# Designing a nanobody against ChpT

The target is a protein from Paracoccaceae bacteria that contains a histidine phosphotransferase ChpT C-terminal domain. The site is a face of beta strands with adjoining loops. Every structure and outcome here is computed, and no binding has been measured.

Target sequence: MTQDDLAGLVAVRICHDLVNPVGAIGNAADLMHELAGADTREELELVRQSATRASAMLRLLRLAFGAPADGTGGMSRSELHDVVMEGLGSRHVEMRWSGLEGPAVGLPAARCMALMALCGRSLLGMRGRITVTMAFDGAWPTGLAAEGESATLDADARAWLSGEPTHRLPEPRRVELALLPGALAAAGARLVSRSAPGSVLLTALPA

Starting nanobody: DVQLVESGGGLVQPGGSLRLSCAASESIFSINVMAWYRQGPGEQRELVAVIADDGDTAYADSVKGRFTISRDNAKNMVYLLMSNLRPEDTAVYYCNRFVYEPWGQGTQVTVSS

Modelled complex:
Amino acid sequence: MTQDDLAGLVAVRICHDLVNPVGAIGNAADLMHELAGADTREELELVRQSATRASAMLRLLRLAFGAPADGTGGMSRSELHDVVMEGLGSRHVEMRWSGLEGPAVGLPAARCMALMALCGRSLLGMRGRITVTMAFDGAWPTGLAAEGESATLDADARAWLSGEPTHRLPEPRRVELALLPGALAAAGARLVSRSAPGSVLLTALPA
Amino acid sequence: DVQLVESGGGLVQPGGSLRLSCAASESIFSINVMAWYRQGPGEQRELVAVIADDGDTAYADSVKGRFTISRDNAKNMVYLLMSNLRPEDTAVYYCNRFVYEPWGQGTQVTVSS
């Protein structure tokens, strides 16, 4: 029941996140049509950029929200980093990663790290820094700090991240906060979340 | 804004023991996951151990069973008890909140006969 409710929110979130880049492609294509043979280099560049943006967002959302993998596959740390960096795509947010030279991580852990990044991005607000630290020789511990003037861990976020089963459903744009505890548990980890003014810390520890 | 001071390093023979200490400001200590890192000559800094504010710990495989992280919340102190030291444990050891910069000066541990 609760899982069915979260699946619906994920679907709404994915559609909502893609509406802007897909709309920009359509608008640029319409303007190219209306220009009737005039120079359309700017419109073509907008199409190219918007398609790239939509693809990057889709890769991140597929990793974070997708069904568990059928096999025992893994993901290199550089590939995980690129999926997250490209999918979050913001000139207002600086991202730093450490631990990228370690071994590949299993897909359940990679999903958790993508969800942690989405959670950090959501809790950061408009601008700031996200720092990710991966364990050198395994998936856990993994930490994420979101630092910025608006970074906050509000009461709803605390409840969702603690895994409180009776807390209200999130809006679609915040659904990752409710998904993260369960994904970590499935990957053999648990979450510690903490905050101070301008700072939120998410830490996944081995269970 | 956060001040972390590492101490307790020194020269020790293989098989020996040392206890490292980290003094932190009160404002961040009780709610943070604290960590020890180390950086050997020509190596990248690596995570050694973490301890959460509730006492849960995790260790790098290379030190599991030999090192023990602990914390004293009343004194705002984190400790790393290192036993059965090996030459490959030679490094500068750093204490910090897990994930955060900046770094302190660290404390040198040298394991050599």
């Amino acid at each position: 029941m609760t899982q069915d409710d979260l699946a619906g929110l994920v679907a709404v979130r994915i559609c909502h996140d893609l509406v802007n880049p897909v709309g920009a492609i359509g608008n640029a294509a319409d303007l190219m049509h209306e220009l009737a043979g005039a120079d359309t280099r700017e419109e073509l560049e907008l199409v190219r950029q918007s398609a790239t943006r939509a693809s990057a967002m889709l890769r991140l959302l597929r990793l974070a929200f997708g069904a568990p993998a059928d096999g025992t596959g893994g993901m290199s740390r550089s590939e995980l980093h690129d999926v997250v960096m490209e999918g979050l795509g913001s000139r207002h947010v600086e991202m730093r990663w450490s631990g990228l030279e370690g071994p590949a991580v299993g897909l359940p852990a990679a999903r958790c790290m993508a969800l942690m990044a989405l959670c950090g991005r959501s809790l950061l607000g408009m601008r700031g820094r996200i720092t990710v630290t991966m364990a050198f020789d395994g998936a856990w511990p993994t930490g994420l700090a979101a630092e910025g003037e608006s970074a906050t861990l509000d009461a709803d976020a605390r409840a969702w991240l603690s895994g409180e089963p009776t807390h209200r459903l999130p809006e679609p744009r915040r659904v990752e906060l409710a998904l993260l505890p369960g994904a970590l548990a499935a990957a053999g980890a648990r979450l510690v979340s903490r905050s101070a003014p301008g700072s939120v810390l998410l830490t996944a520890l081995p269970a | 804004d956060v001040q972390l001071v590492e101490s307790g390093g020194g020269l020790v023979q293989p098989g020996g023991s040392l206890r490292l200490s980290c003094a932190a400001s009160e404002s961040i200590f009780s709610i943070n996951v604290m960590a020890w890192y180390r950086q050997g000559p020509g190596e990248q800094r690596e995570l050694v151990a973490v301890i959460a504010d509730d006492g849960d710990t995790a260790y790098a495989d290379s030190v599991k069973g030999r090192f023990t992280i602990s914390r004293d919340n009343a004194k705002n102190m984190v400790y790393l008890l290192m036993s059965n030291l090996r030459p490959e444990d030679t490094a500068v050891y750093y204490c910090n909140r897990f994930v955060y910069e900046p770094w302190g000066q660290g404390t040198q541990v040298t394991v050599s006969s």

Numbering is sequential along each chain, not by an antibody scheme. Residues belong to the binder unless marked as the target's. Each variant is made from, and compared with, the incumbent (the best design so far), initially the starting nanobody.

## Variant 1

Problem: Are N32M and F98L likely to make the binder stickier?

Solution: No, likely far less sticky. In CDR3, F98 lies against target T133, P141, T142, G143 and T203, while CDR1's N32 only grazes target L201. The variant has no reliable pose. Leucine may cover that patch less well than a flat ring, though neither edit is isolated.

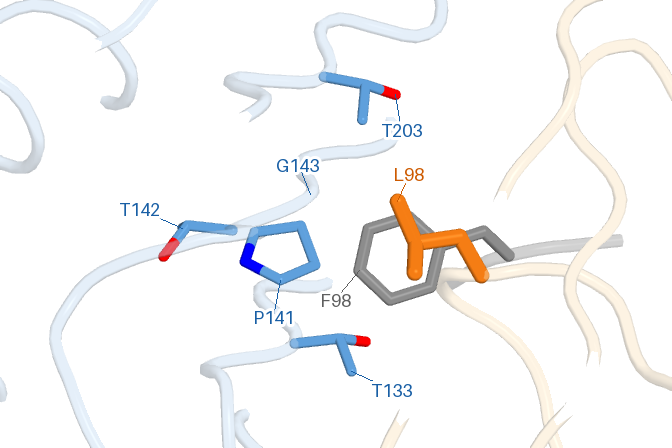
F98L beside target T133, P141 and T203, with the old side chain gray, the new one orange and target residues blue. In every panel, a dashed line is a polar contact in that particular model; the text goes by what most predictions agree on, which may be fewer bonds.

## Variant 2

Problem: Does the binder bind better with I31V, D54V and Y100F?

Solution: No, it is predicted to bind far worse. I31 (CDR1) touches target S195 and A196, and D54 (CDR2) has no steady partner. Y100 (CDR3) meets target A145 and E147 and hydrogen-bonds to target S199. No dependable pose remains to reveal the cause.

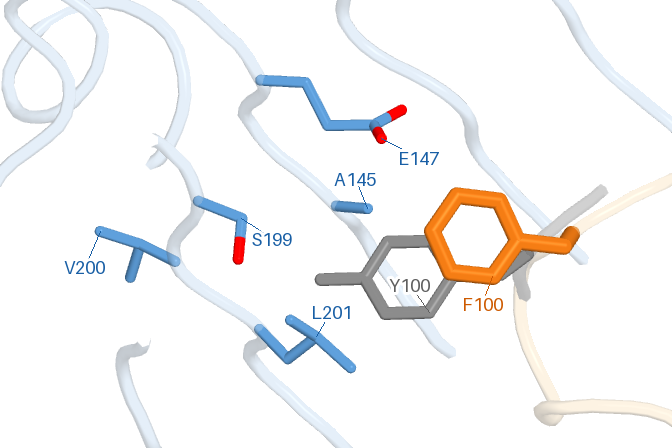
Y100F near target A145, E147 and S199.

## Variant 3

Problem: Suppose someone swaps in I31H and A58G. Is that an upgrade?

Solution: No, a predicted downgrade, with an uncertain pose. Histidine makes position 31 more polar. Glycine removes the CDR2 methyl that rests on target P141 and P206, and may loosen the backbone.

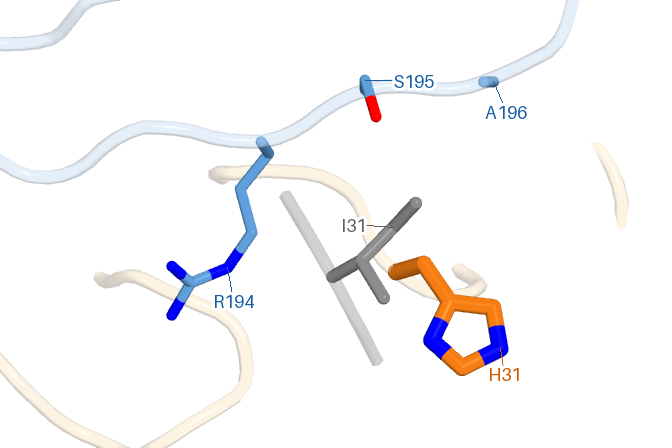
I31H near target R194, S195 and A196.

## Variant 4

Problem: Is the A58L, V99A variant a gain, a loss or neutral for binding?

Solution: A large predicted loss. V99 (CDR3) nestles among target T131, G143, L144, A145 and L201. Alanine may underfill that spot, or leucine may crowd the target's prolines, but the variant cannot be placed reliably.

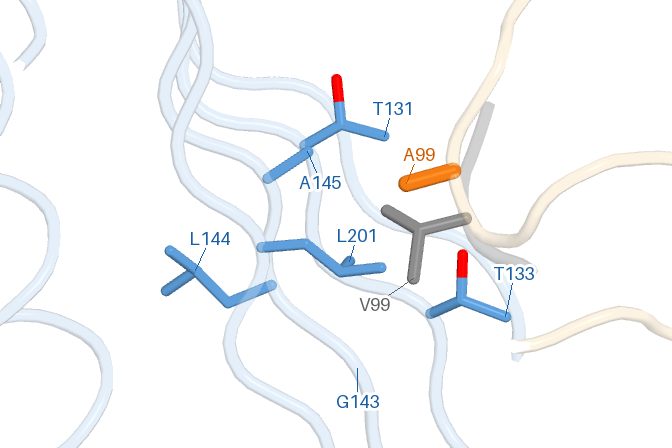
V99A overlaid on the earlier pose, near target T131, A145 and L201.

## Variant 5

Problem: Would V33G and Y100F make the binder better?

Solution: Probably not; it looks far worse. Glycine strips away the CDR1 side chain touching target T203, and phenylalanine lacks tyrosine's hydroxyl. With no settled pose, their effects cannot be separated.

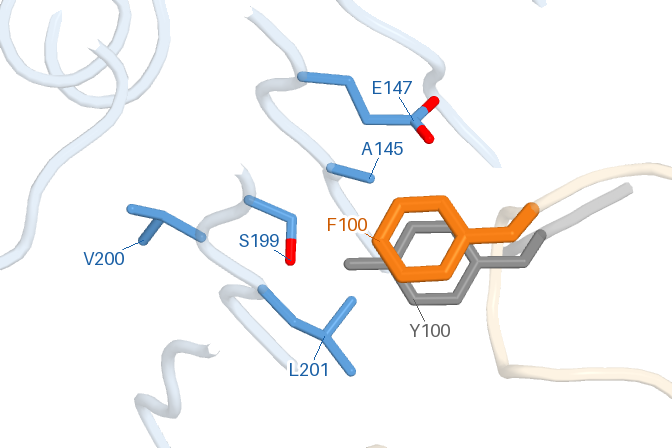
Y100F beside target E147, S199 and L201.

## Variant 6

Problem: Are D56M, A58Y and E101N likely to make the binder stickier?

Solution: No, likely much less sticky, and the pose is unresolved. Methionine cannot keep the salt bridge from D56 (CDR2) to target R190, and tyrosine may be too bulky at 58. E101 (CDR3) only brushes target R96 beforehand.

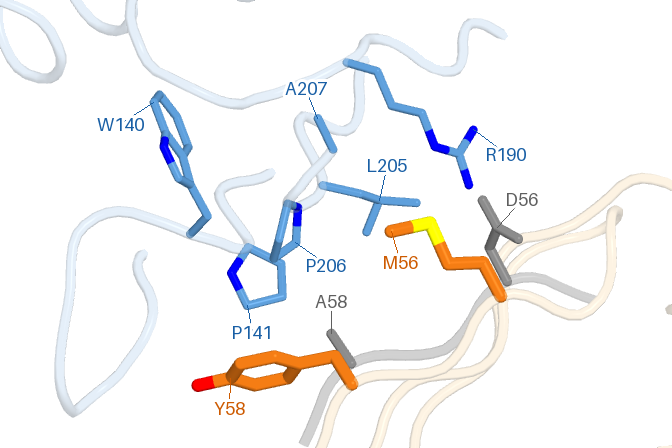
A58Y and D56M near target P141, R190 and P206.

## Variant 7

Problem: Does the binder bind better with A52T and V99A?

Solution: No, modelled binding is worse, with no trustworthy pose. Threonine adds a polar branch where A52 (CDR2) skims target L205. V99A again shrinks a well-surrounded side chain, and again has company.

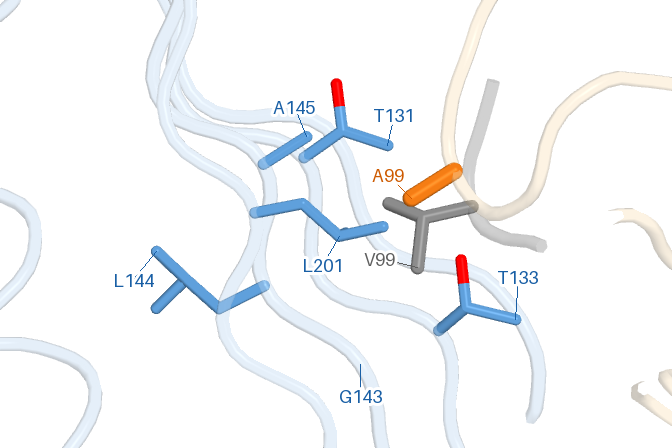
V99A near target G143, A145 and L201.

## Variant 8

Problem: Would swapping in N32H, A52I and F98L be an upgrade?

Solution: No, a computed downgrade. Two residues at the edge of contact grow, and the ring over target T133 and T203 disappears. The placement is uncertain, but F98L's recurrence suggests the ring matters.

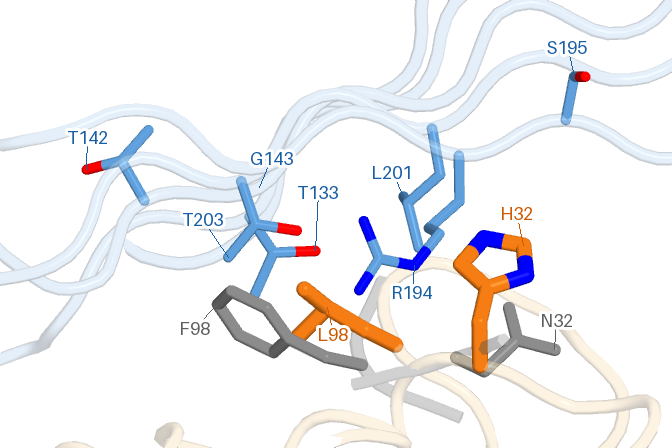
F98L and N32H near target T133, L201 and T203.

## Variant 9

Problem: Is the D54Q, F98L, V99W variant a gain, a loss or neutral?

Solution: A large predicted loss, without a credible pose. Position 54 loses its charge, and both residues over target G143 change. Tryptophan may simply not fit where valine sits.

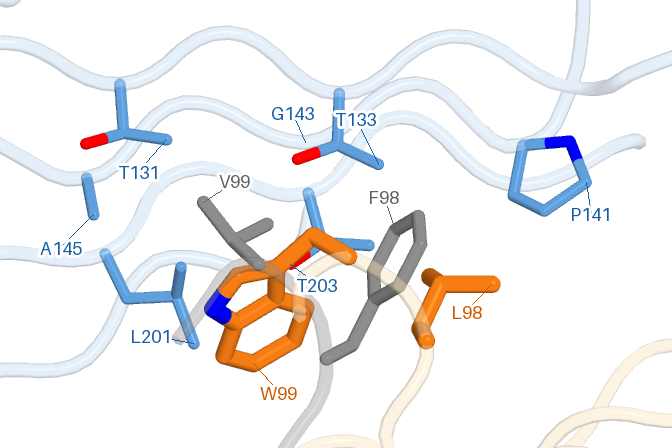
V99W and F98L near target T133, G143 and A145.

## Variant 10

Problem: Would V33L, A58D and F98N make the binder better?

Solution: Probably not; it looks much worse, and no clear pose emerges. Leucine adds bulk beside target T203. Aspartate and asparagine bring polar groups to target P141, whose ring offers them no hydrogen bond.

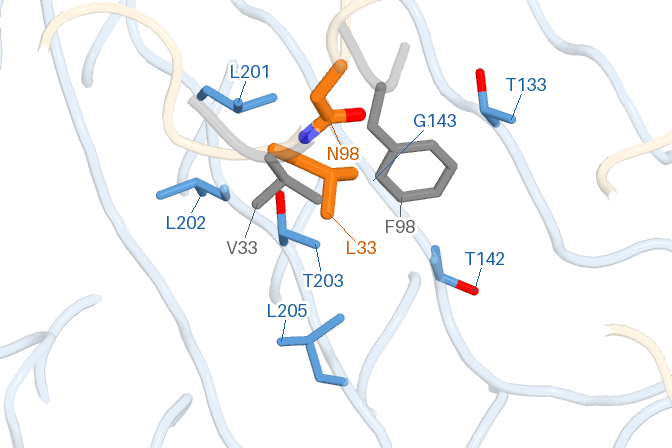
F98N and V33L overlaid on the earlier pose, near target T133, G143 and T203.

## Variant 11

Problem: Are V33S, D56Q and A58V likely to make the binder stickier?

Solution: No, likely far less sticky. The edits put a hydroxyl by target T203, remove the charge facing target R190 and enlarge position 58. The pose is too doubtful to say which matters.

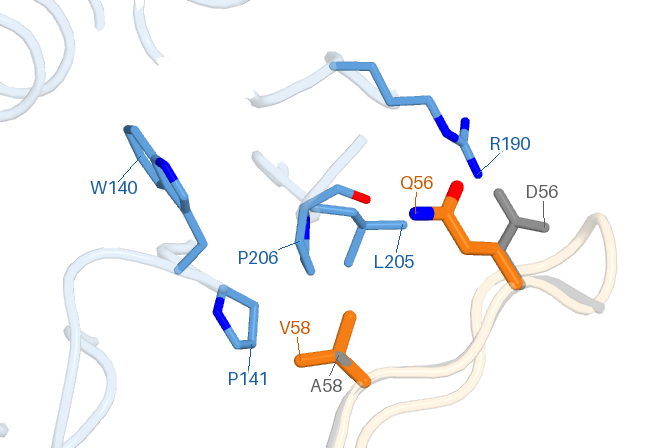
A58V and D56Q overlaid on the earlier pose, near target P141, R190 and P206.

## Variant 12

Problem: Does the binder bind better with D56N, V99P and Y100F?

Solution: Yes, it is predicted to bind better, and this variant becomes the incumbent. N56 replaces the salt bridge to target R190 with a hydrogen bond. P99 keeps target G143, L144 and A145, leaves T131 and L201, and gains target T133 through side-chain contact and a backbone hydrogen bond. F100 retains target A145 and E147 and trades the S199 bond for contact with L201. Framework D61 also settles against target D137.

Proline may stiffen CDR3 in a useful shape, though no edit earns sole credit. Y100F also appears in variants 2 and 5, so an edit in a losing combination need not be harmful.

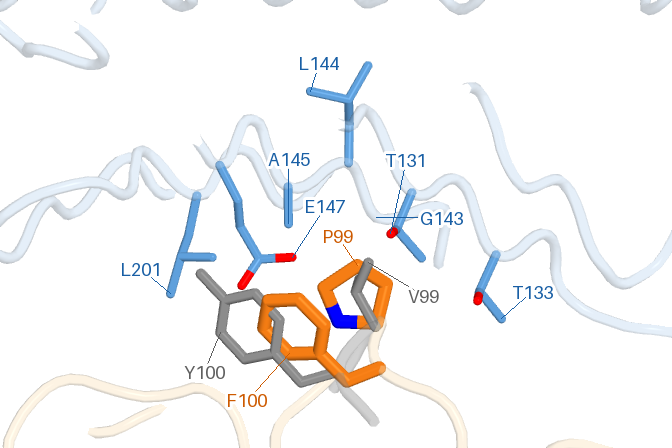
V99P and Y100F near target T133, A145, E147 and L201.

## Variant 13

Problem: Would swapping in N32Y and F98P be an upgrade?

Solution: No, a steep predicted downgrade, with no firm pose. Tyrosine adds bulk near target L201. Proline at 98 constrains the backbone and probably cannot span target T133 to T203 as phenylalanine does.

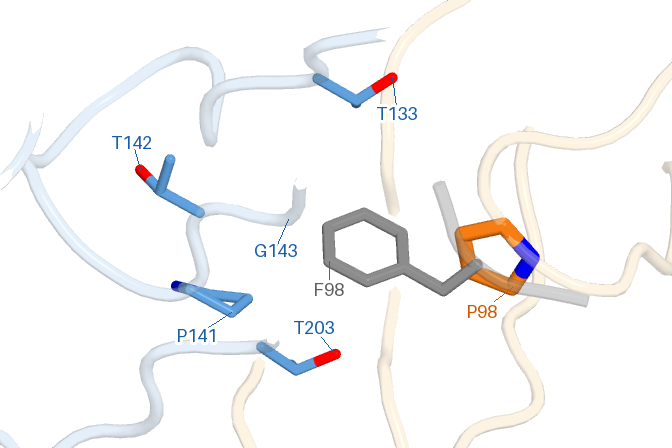
F98P overlaid on the earlier pose, near target T133, P141 and T203.

## Variant 14

Problem: Is the I31A, V33P variant a gain, a loss or neutral?

Solution: Neutral in the prediction, so the incumbent stays. I31 by now only skims target R194, S195 and A196, and A31 skims R194 alone. P33 lightly touches target L201 and T203, where V33 sits firmly on T203. These side chains seem to contribute modestly.

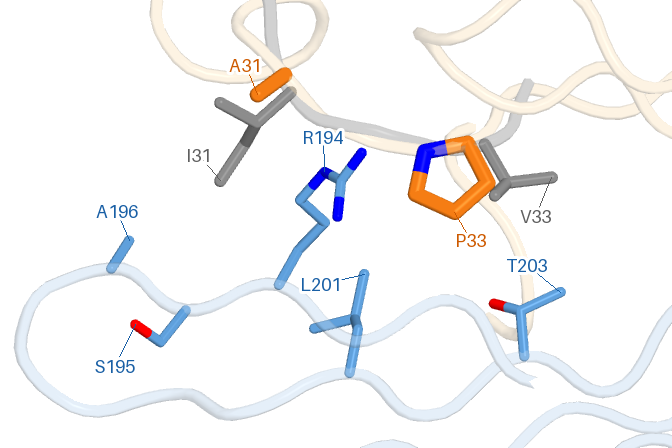
I31A and V33P near target R194, L201 and T203.

## Variant 15

Problem: Would N56F and F100L make the binder better?

Solution: Probably, yes, and this variant becomes the incumbent. F56 leaves target R190 to lie against target P141, L205 and P206, a nonpolar patch that plausibly suits a ring. L100 keeps target E147 and L201 but releases A145.

The pose shifts. I31 gains a backbone hydrogen bond to target R194, framework L47 meets target F136, and A52 closes on target L205. Contacts from Q44 to target E101 and from A58 to target P206 disappear, as does D61's backbone bond to target D137. Either edit could drive the gain.

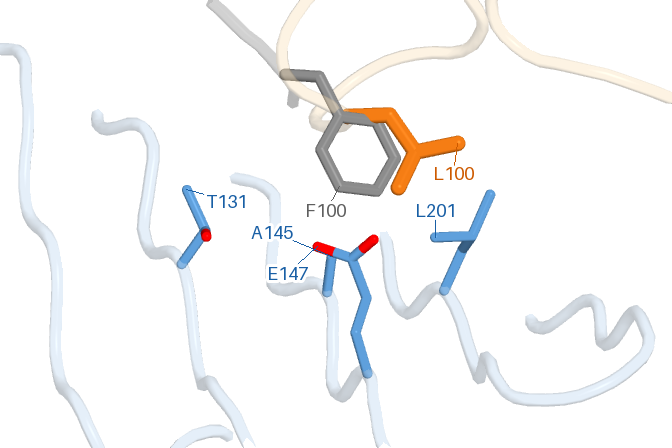
F100L near target A145, E147 and L201.

## Variant 16

Problem: Are D54Q and L100N likely to make the binder stickier?

Solution: No, likely far less sticky, with no reliable placement. D54 now forms a salt bridge with target R190, which glutamine cannot keep. Asparagine is probably a poorer neighbor than leucine for target L201.

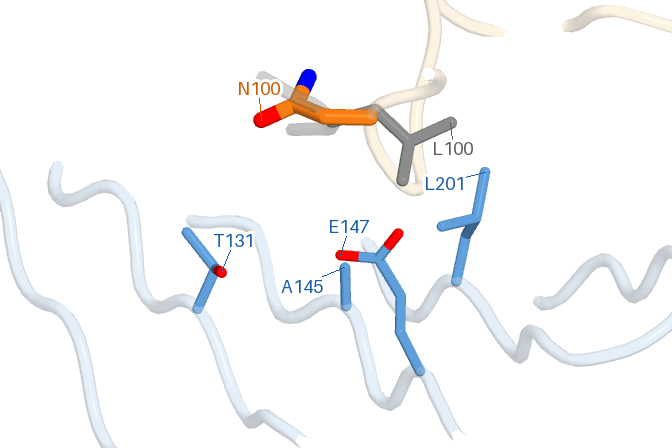
L100N overlaid on the earlier pose, near target E147 and L201.

## Variant 17

Problem: Does the binder bind better with P99E and L100I?

Solution: No, predicted binding is far worse. E99 abandons target G143, L144 and A145 and hydrogen-bonds to target S98. I100 keeps target E147 and L201 and adds A145, while N32 meets target R194. However, I31 loses its bond to target R194, A52 leaves target L205, and D53 loses a salt bridge to target R190. Replacing compact proline with a flexible acid seems the likelier cause.

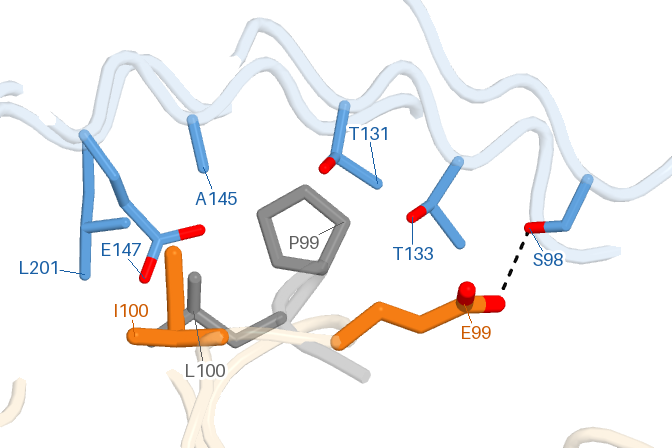
P99E and L100I near target S98, A145 and L201, with the earlier binder overlaid on the new pose.

## Variant 18

Problem: Would swapping in F56E, A58W and P99L be an upgrade?

Solution: No, a large predicted downgrade, with an unresolved pose. Glutamate brings charge to the target's P141, L205 and P206 patch. Tryptophan may crowd target F136 and P141, and leucine gives up proline's rigidity beside target G143.

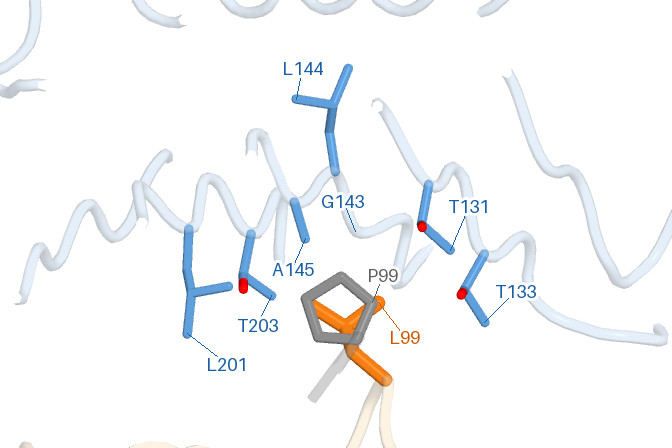
P99L near target G143, L144 and A145.

## What the target wants

The best design is variant 15, which carries D56F, V99P and Y100L relative to the start. It is predicted to bind far better than the starting nanobody, with a confidently modelled interface.

Final sequence: DVQLVESGGGLVQPGGSLRLSCAASESIFSINVMAWYRQGPGEQRELVAVIADDGFTAYADSVKGRFTISRDNAKNMVYLLMSNLRPEDTAVYYCNRFPLEPWGQGTQVTVSS

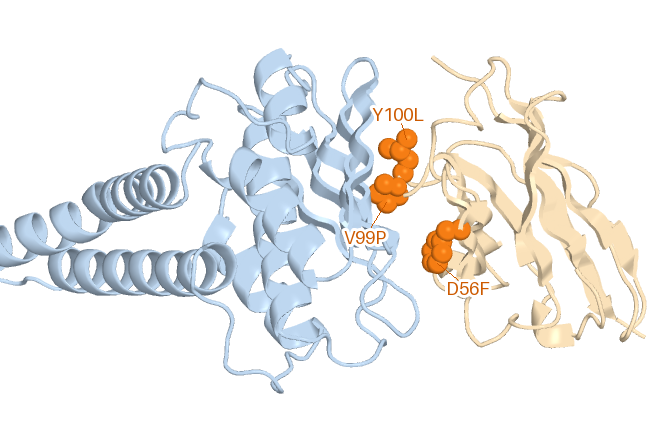
The final complex, with the target pale blue, the binder pale orange and side chains that differ from the start as orange spheres.

The predictions favor a largely nonpolar CDR3 against the target's strands: aromatic F98 over target T133, T142, G143 and T203, compact P99 on target G143 to A145, and hydrophobic L100 beside target E147 and L201.

In CDR2, they favor F56 on target P141, L205 and P206, flanked by small alanines at 52 and 58. L47, V50, A58 and A60 gather around target F136. Complementary charges complete the interface: D53 and D54 pair with target R190, K64 with target D137, and E101 with target R96. CDR1 offers a backbone bond from position 31 and a modest contact from 33.

The predictions argue against replacing F98 or A58, enlarging N32 or A52, putting bulk or charge at 99, and removing the acid at 54. Because every variant combines edits, these are patterns rather than isolated effects.